Side-chain requirements for a nanobody against a bacterial nucleotidyl transferase domain

A site built from strands and helices, with hydrophobic side chains among charged ones, poses a problem of balance: a binder must cover nonpolar surface without leaving buried polar groups unpaired. Here the site belongs to a bacterial polymerase nucleotidyl transferase domain-containing protein, and the binder is a nanobody. Every structure and binding outcome is a prediction from a modelled interface, not a measurement.

Target sequence: MILQARPMDTIHLPSRDALTELCRRWRIRELSVFGSVARGASRMDSDVDLLVTFDPDAPWSTLDIVDLRQELASLFGRNVDLVEEKAIRNPYRKASILRDKSVLYAA

Starting nanobody: AVQLQASGGGFVQPGGSLRLSCAASGFVFIYVDMGWFRQAPGKEREFVSYISAGEGRTYYEDSVKGRFTISRDNSKNTVYLQMNSLRAEDTATYYCAASNNPPRPPNALFYWGQGTQVTVSS

Numbering is sequential along each chain and follows no antibody scheme. Every edit is made to the binder, starting from the running best.

The first step, F110N, replaces a CDR3 phenylalanine that has no lasting contact with the target. With this edit, the predicted association improves, and the variant becomes the running best. N110 hydrogen-bonds to the backbone of target A107, and binder R104 no longer lies near target R24. Either the new bond or the relief of repulsion may contribute.

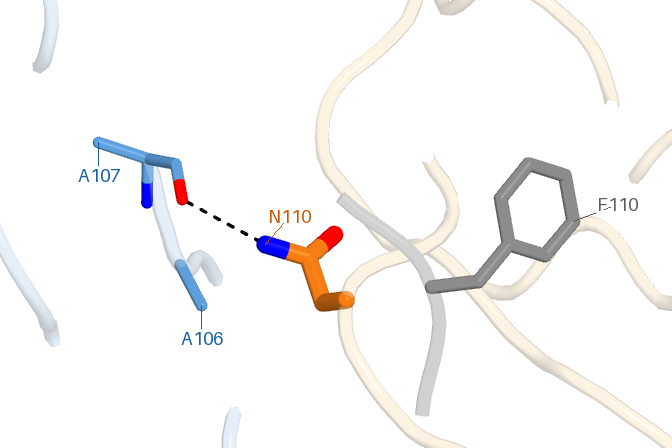
F110N is shown with the old side chain in gray, the new one in orange, and target A106 and A107 in blue. Only one of the repeated predictions is pictured each time, with dashes for its possible hydrogen bonds; the text goes by what most predictions agree on, which may be fewer bonds.

V28G removes a CDR1 side chain that rests against target M8 and L104, at a position whose backbone pairs with target V103. The modelled interaction loses much of its strength against the running best. No reliable pose emerges, but glycine plausibly both sacrifices the packing and loosens the paired backbone.

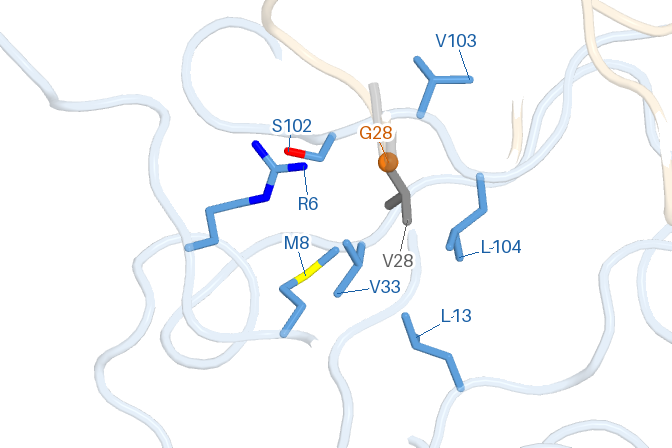
V28G is laid onto the earlier pose, near target M8, V103 and L104.

A53R alters a CDR2 alanine that just grazes target R16. Should the binder acquire it, the complex is expected to be far less stable. The variant cannot be placed with confidence, although a bulky cation beside an arginine suggests crowding, repulsion or both.

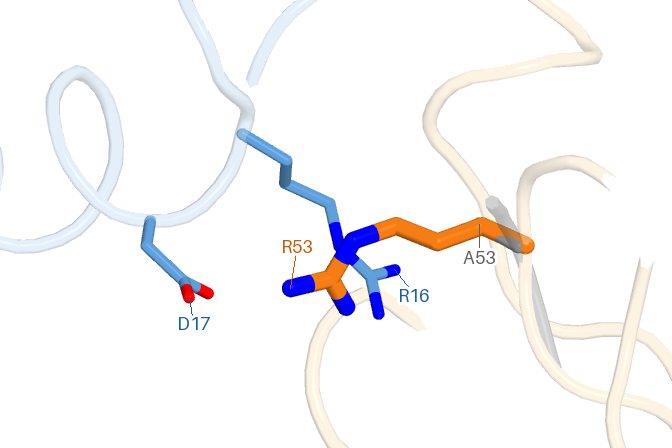
A53R is laid onto the earlier pose, beside target R16 and D17.

The next step combines N101Y and N110G in CDR3. N101 lies against target Y105 to A107 and hydrogen-bonds to target R24 and the A106 backbone, while N110 bonds to the backbone of target A107. With both edits, the predicted association deteriorates. The pose is uncertain, and the loss of either amide could be responsible.

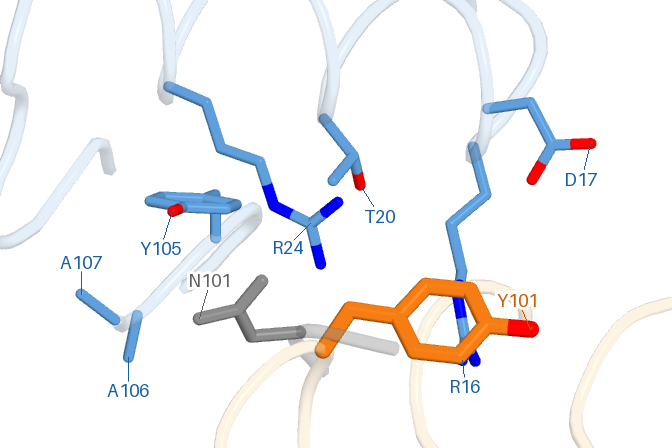
N101Y is shown with target R24, Y105, A106 and A107.

F27Q and D33S change two CDR1 residues, the first touching target V103 and the second forming a salt bridge with target R16. The computed interaction is much weaker than that of the running best. No dependable pose is found, and the costs of removing the ring and the charge cannot be separated.

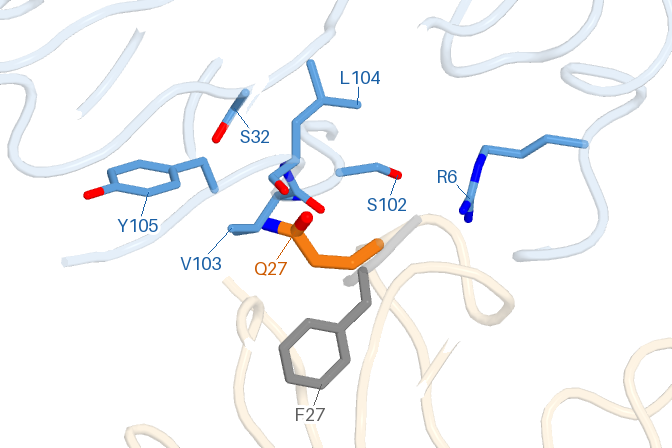
F27Q is laid onto the earlier pose, near target S102 to Y105.

Y31L and D33N alter the same aspartate and a CDR1 tyrosine. Y31 nestles against target R16, L19 and L104, hydrogen-bonds to the backbone of target P14, and bonds through its own backbone to target R16. The complex is predicted to be about as stable as before, and neither edit is kept. The binder adopts another pose, however, with L31 against target F76 and N33 disengaged, so the result says little about tolerance in the original arrangement.

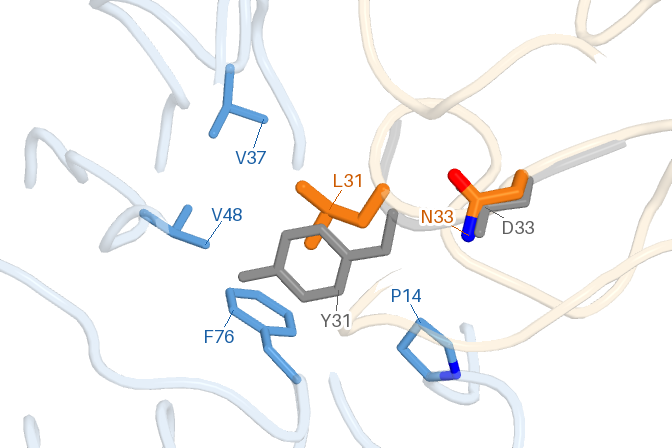
Y31L and D33N are shown near target P14 and F76, with the old binder laid onto the new pose.

F27Y and N100V come next. F27 contacts target V103, while N100 in CDR3 touches target Y105 and bonds to the backbone of target A106. With this pair, the modelled association improves, and both edits are carried forward. Y27 still meets target V103, and V100 spans target V103, L104 and Y105, a stretch that probably suits a nonpolar side chain. Binder V28 and I30 gain contacts with target S102 and L13, respectively, and binder N101 switches its hydrogen bond from target R24 to R16. This step alone cannot apportion the gain.

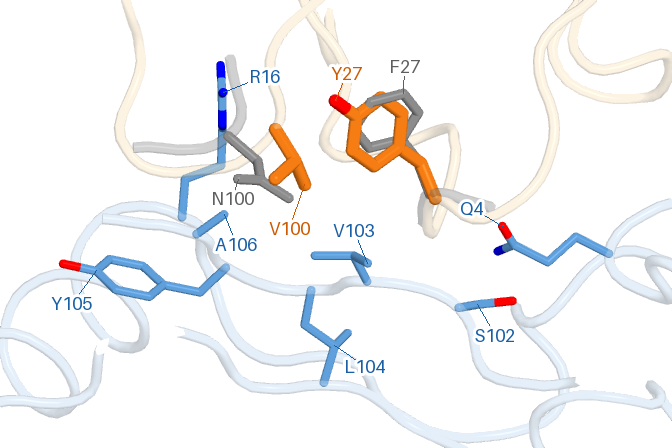
N100V and F27Y are shown with target R16 and S102 to A106.

Y27F restores phenylalanine where the tyrosine leans on target V103. The predicted interaction gains strength, making this variant the running best. F27 only brushes target S102 and V103, while binder A1, in the framework, gains a backbone hydrogen bond with target R99. Local contacts do not explain the preference. The design now differs from that of the first step only by N100V, which isolates the valine as favorable.

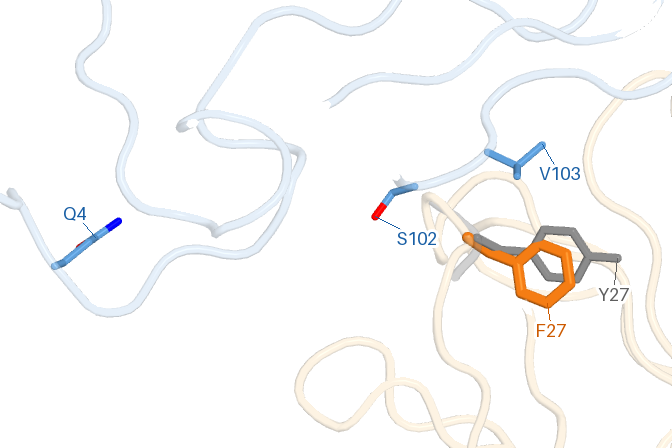
Y27F is shown with target Q4, S102 and V103.

G26T and F27N replace that lightly engaged ring and the adjacent glycine, whose backbone pairs with target V103. If the binder acquires both, the complex is expected to be far less stable. T26 skims target S102, N27 reaches target M8 and the A38 backbone, and the backbone bonds from binder positions 1, 26 and 28 disappear. Lost pairing with the target strand is the likely cause, though either edit could trigger it.

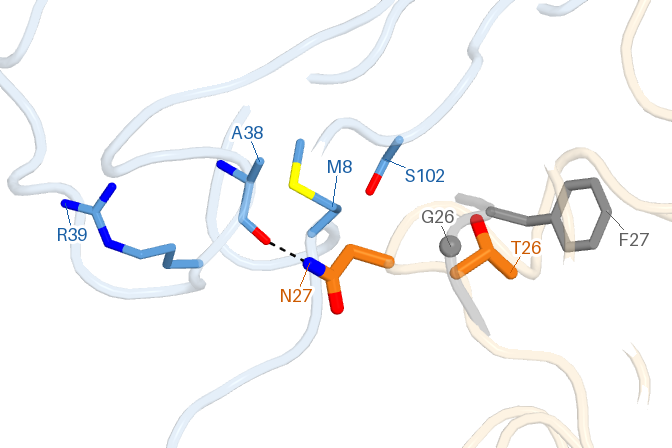
G26T and F27N are shown near target M8, A38 and S102, with the old binder laid onto the new pose.

D33L changes only the aspartate that pairs with target R16. With it, the predicted association deteriorates sharply. Leucine finds no steady partner, and the backbone of binder Y31 also loses its bond to target R16. In this pose, the carboxylate probably both offsets the arginine's charge and holds it in position.

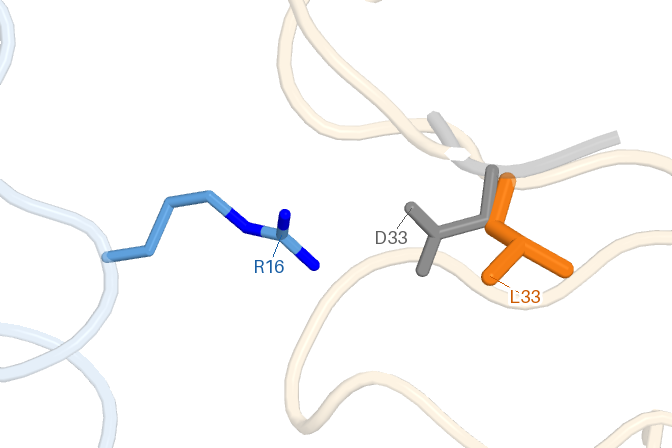
D33L is shown with target R16.

P103D replaces a CDR3 proline that lies against target R16. The modelled interaction roughly keeps the strength of the running best, and the edit is not retained. D103 forms a salt bridge with target R24 and nearby packing shifts, but binder N101 loses its bonds to target R16 and the L104 backbone. The gains and losses appear to cancel.

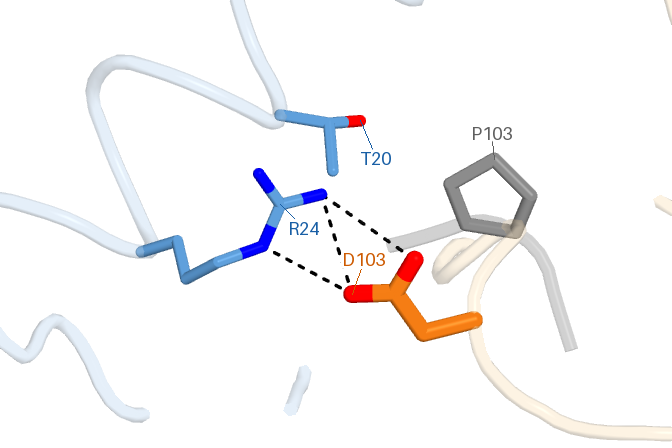
P103D is shown near target T20 and R24, with the old binder laid onto the new pose.

V28L enlarges the valine seated against target M8, S102 and L104. The resulting complex is predicted to be less stable. Leucine preserves the backbone bond to target V103 and the contact with L104, but trades target M8 and S102 for L13. Taken with the glycine variant, this suggests a space fitted to valine's size and shape.

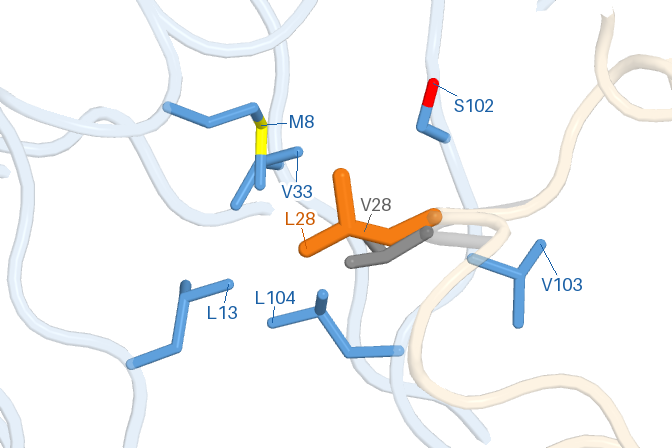
V28L is shown among target M8, L13, S102 and L104.

V28M and Y31M change that valine together with the tyrosine that engages target P14, R16, L19 and L104. With two methionines, the computed association deteriorates greatly. M28 keeps the valine's partners and adds target L13 and V33, whereas M31 reaches target L13 but gives up the P14 bond and the packing against R16. Wider contact need not mean better fit, although neither edit can be blamed alone.

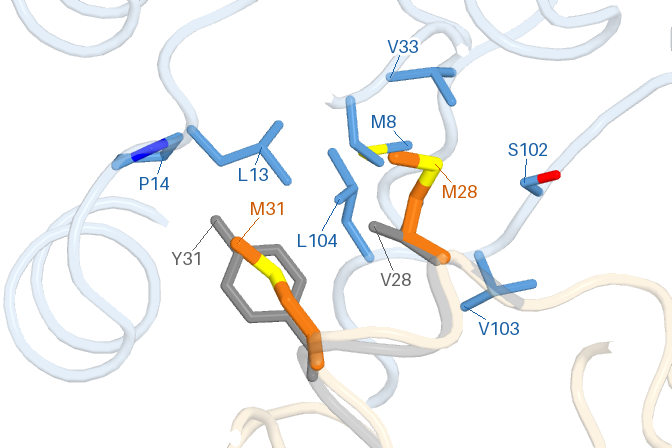
V28M and Y31M are shown among target M8, L13, P14, V33 and L104.

D33L is then paired with R104K. D33 bridges to target R16, and binder R104 in CDR3 now bonds to the backbones of target A106 and A107. The predicted interaction falls far below that of the running best. L33 is again unpaired, K104 bonds only to target A106, and target R16 loses contacts with binder Y31, N101 and P103. Since D33L is very costly by itself, the effect of lysine remains unresolved.

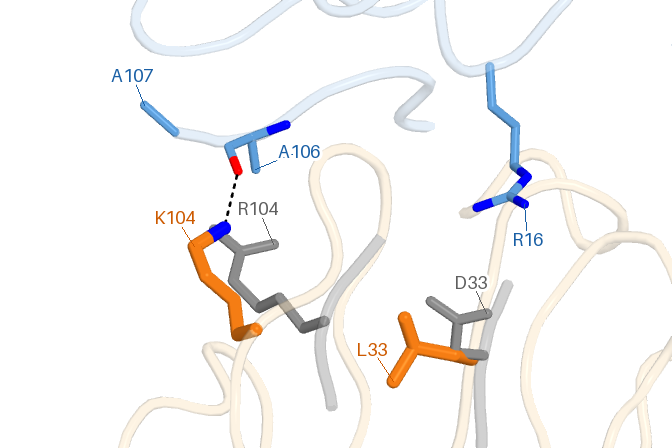
R104K and D33L are shown with target R16, A106 and A107.

N101D places a charge on a residue that touches target Y105 and hydrogen-bonds to target R16 and the L104 and A106 backbones. Assuming this edit, the complex is expected to be much less stable. D101 forms a salt bridge with target R16 and bonds to T20, but loses the bond to target L104. Aspartate lacks the amide's hydrogen-bond donor, and burying its charge may cost more than the salt bridge returns.

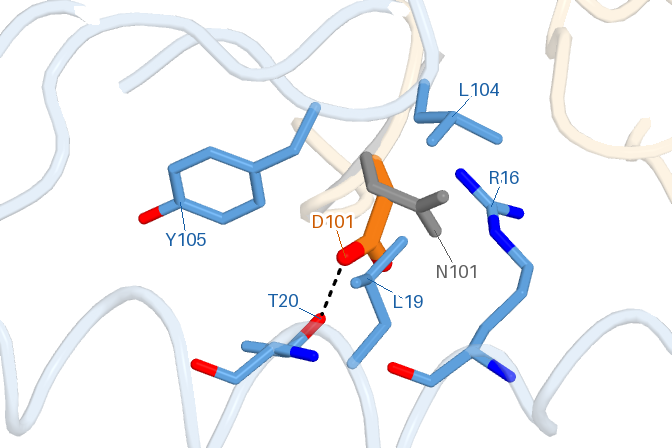
N101D is shown with target R16, T20, L104 and Y105.

Y31V and Y111S replace the tyrosine bonded to target P14 and a CDR3 tyrosine in glancing contact with target E30, V103 and A106. With these edits, the modelled association deteriorates severely. The binder moves to another pose, with V31 on target F76 and S111 just reaching target T10. Losing the anchor at position 31 could explain the move, but the two edits are confounded.

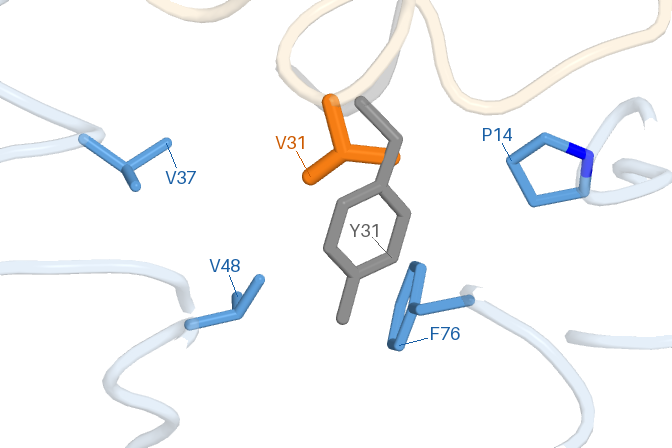
Y31V is shown near target P14 and F76, with the old binder laid onto the new pose.

Y31L, now made alone, replaces the ring lying against target R16, L19 and L104. The predicted interaction loses a great deal of strength. Leucine retains only the backbone bond to target R16 and the packing against L104, and binder I30 parts from target L13. This pose seems to need tyrosine's broad ring and its hydrogen bond to target P14; the earlier leucine variant that held level sat differently on the target.

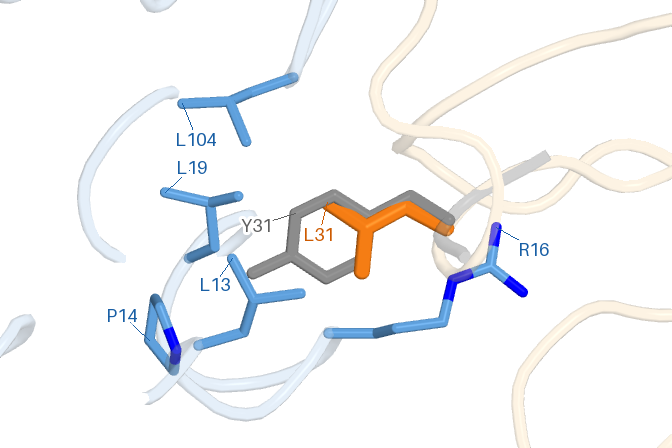
Y31L is shown among target L13, P14, R16, L19 and L104.

A53Y puts an aromatic ring in place of the alanine at the fringe of target R16. The complex is expected to be less stable. Y53 presses against that arginine, but binder Y31 loses its backbone bond to it, and binder I30 loses target L13. As may also be true of A53R, the added bulk seems to disturb neighboring contacts.

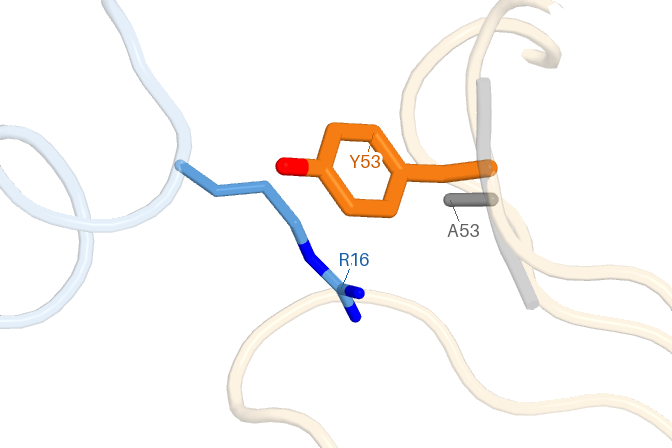
A53Y is shown with target R16.

P102V replaces a CDR3 proline resting on target Y105. With this edit, the predicted association deteriorates steeply. Valine touches target Y105 and A107, but the backbone bond with target A106 passes from binder N101 to V100, and binder Y31 and P103 each lose a contact with target R16. Proline's rigidity probably maintains a loop shape that serves several neighbors.

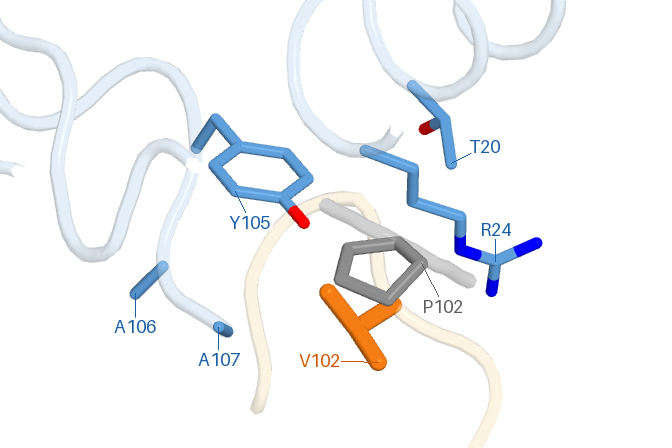
P102V is shown with target T20, R24 and Y105 to A107.

The best design overall is the one reached at the eighth step, carrying N100V and F110N, with position 27 returned to phenylalanine. It is predicted to bind far better than the start, and its interface is modelled with moderate confidence.

Final sequence: AVQLQASGGGFVQPGGSLRLSCAASGFVFIYVDMGWFRQAPGKEREFVSYISAGEGRTYYEDSVKGRFTISRDNSKNTVYLQMNSLRAEDTATYYCAASVNPPRPPNALNYWGQGTQVTVSS

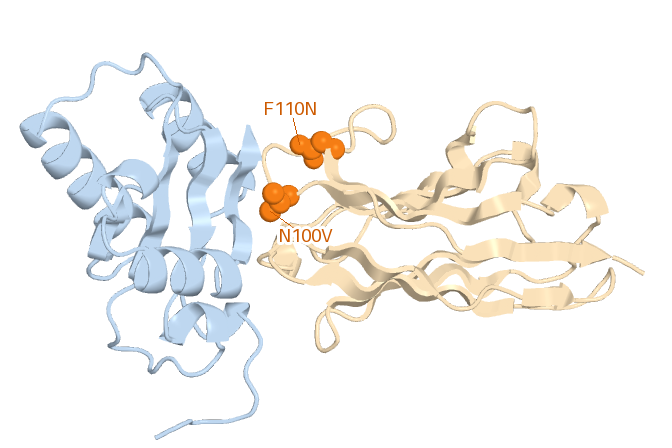
The final complex is shown with the target in pale blue, the binder in pale orange, and the side chains that differ from the start as orange spheres.

The predictions favor a binder that pairs with the backbone of the target strand from V103 to A107 while surrounding target R16. In CDR1, G26 and V28 supply the backbone pairing, with valine preferred to either glycine or leucine at 28. Position 31 is best served by tyrosine, which combines packing with a hydrogen bond, and position 33 by a carboxylate facing the arginine. Phenylalanine is preferred to tyrosine at 27.

In CDR3, the favored residues are a compact hydrophobe at 100, a neutral amide at 101, proline at 102 and asparagine rather than phenylalanine at 110. Binder R104 bonds to the end of the target strand, and position 103 tolerates aspartate. The predictions argue against bulk at binder position 53, a negative charge at 101, and edits that add local contacts at the expense of the strand pairing or the hydrogen bonds around target R16.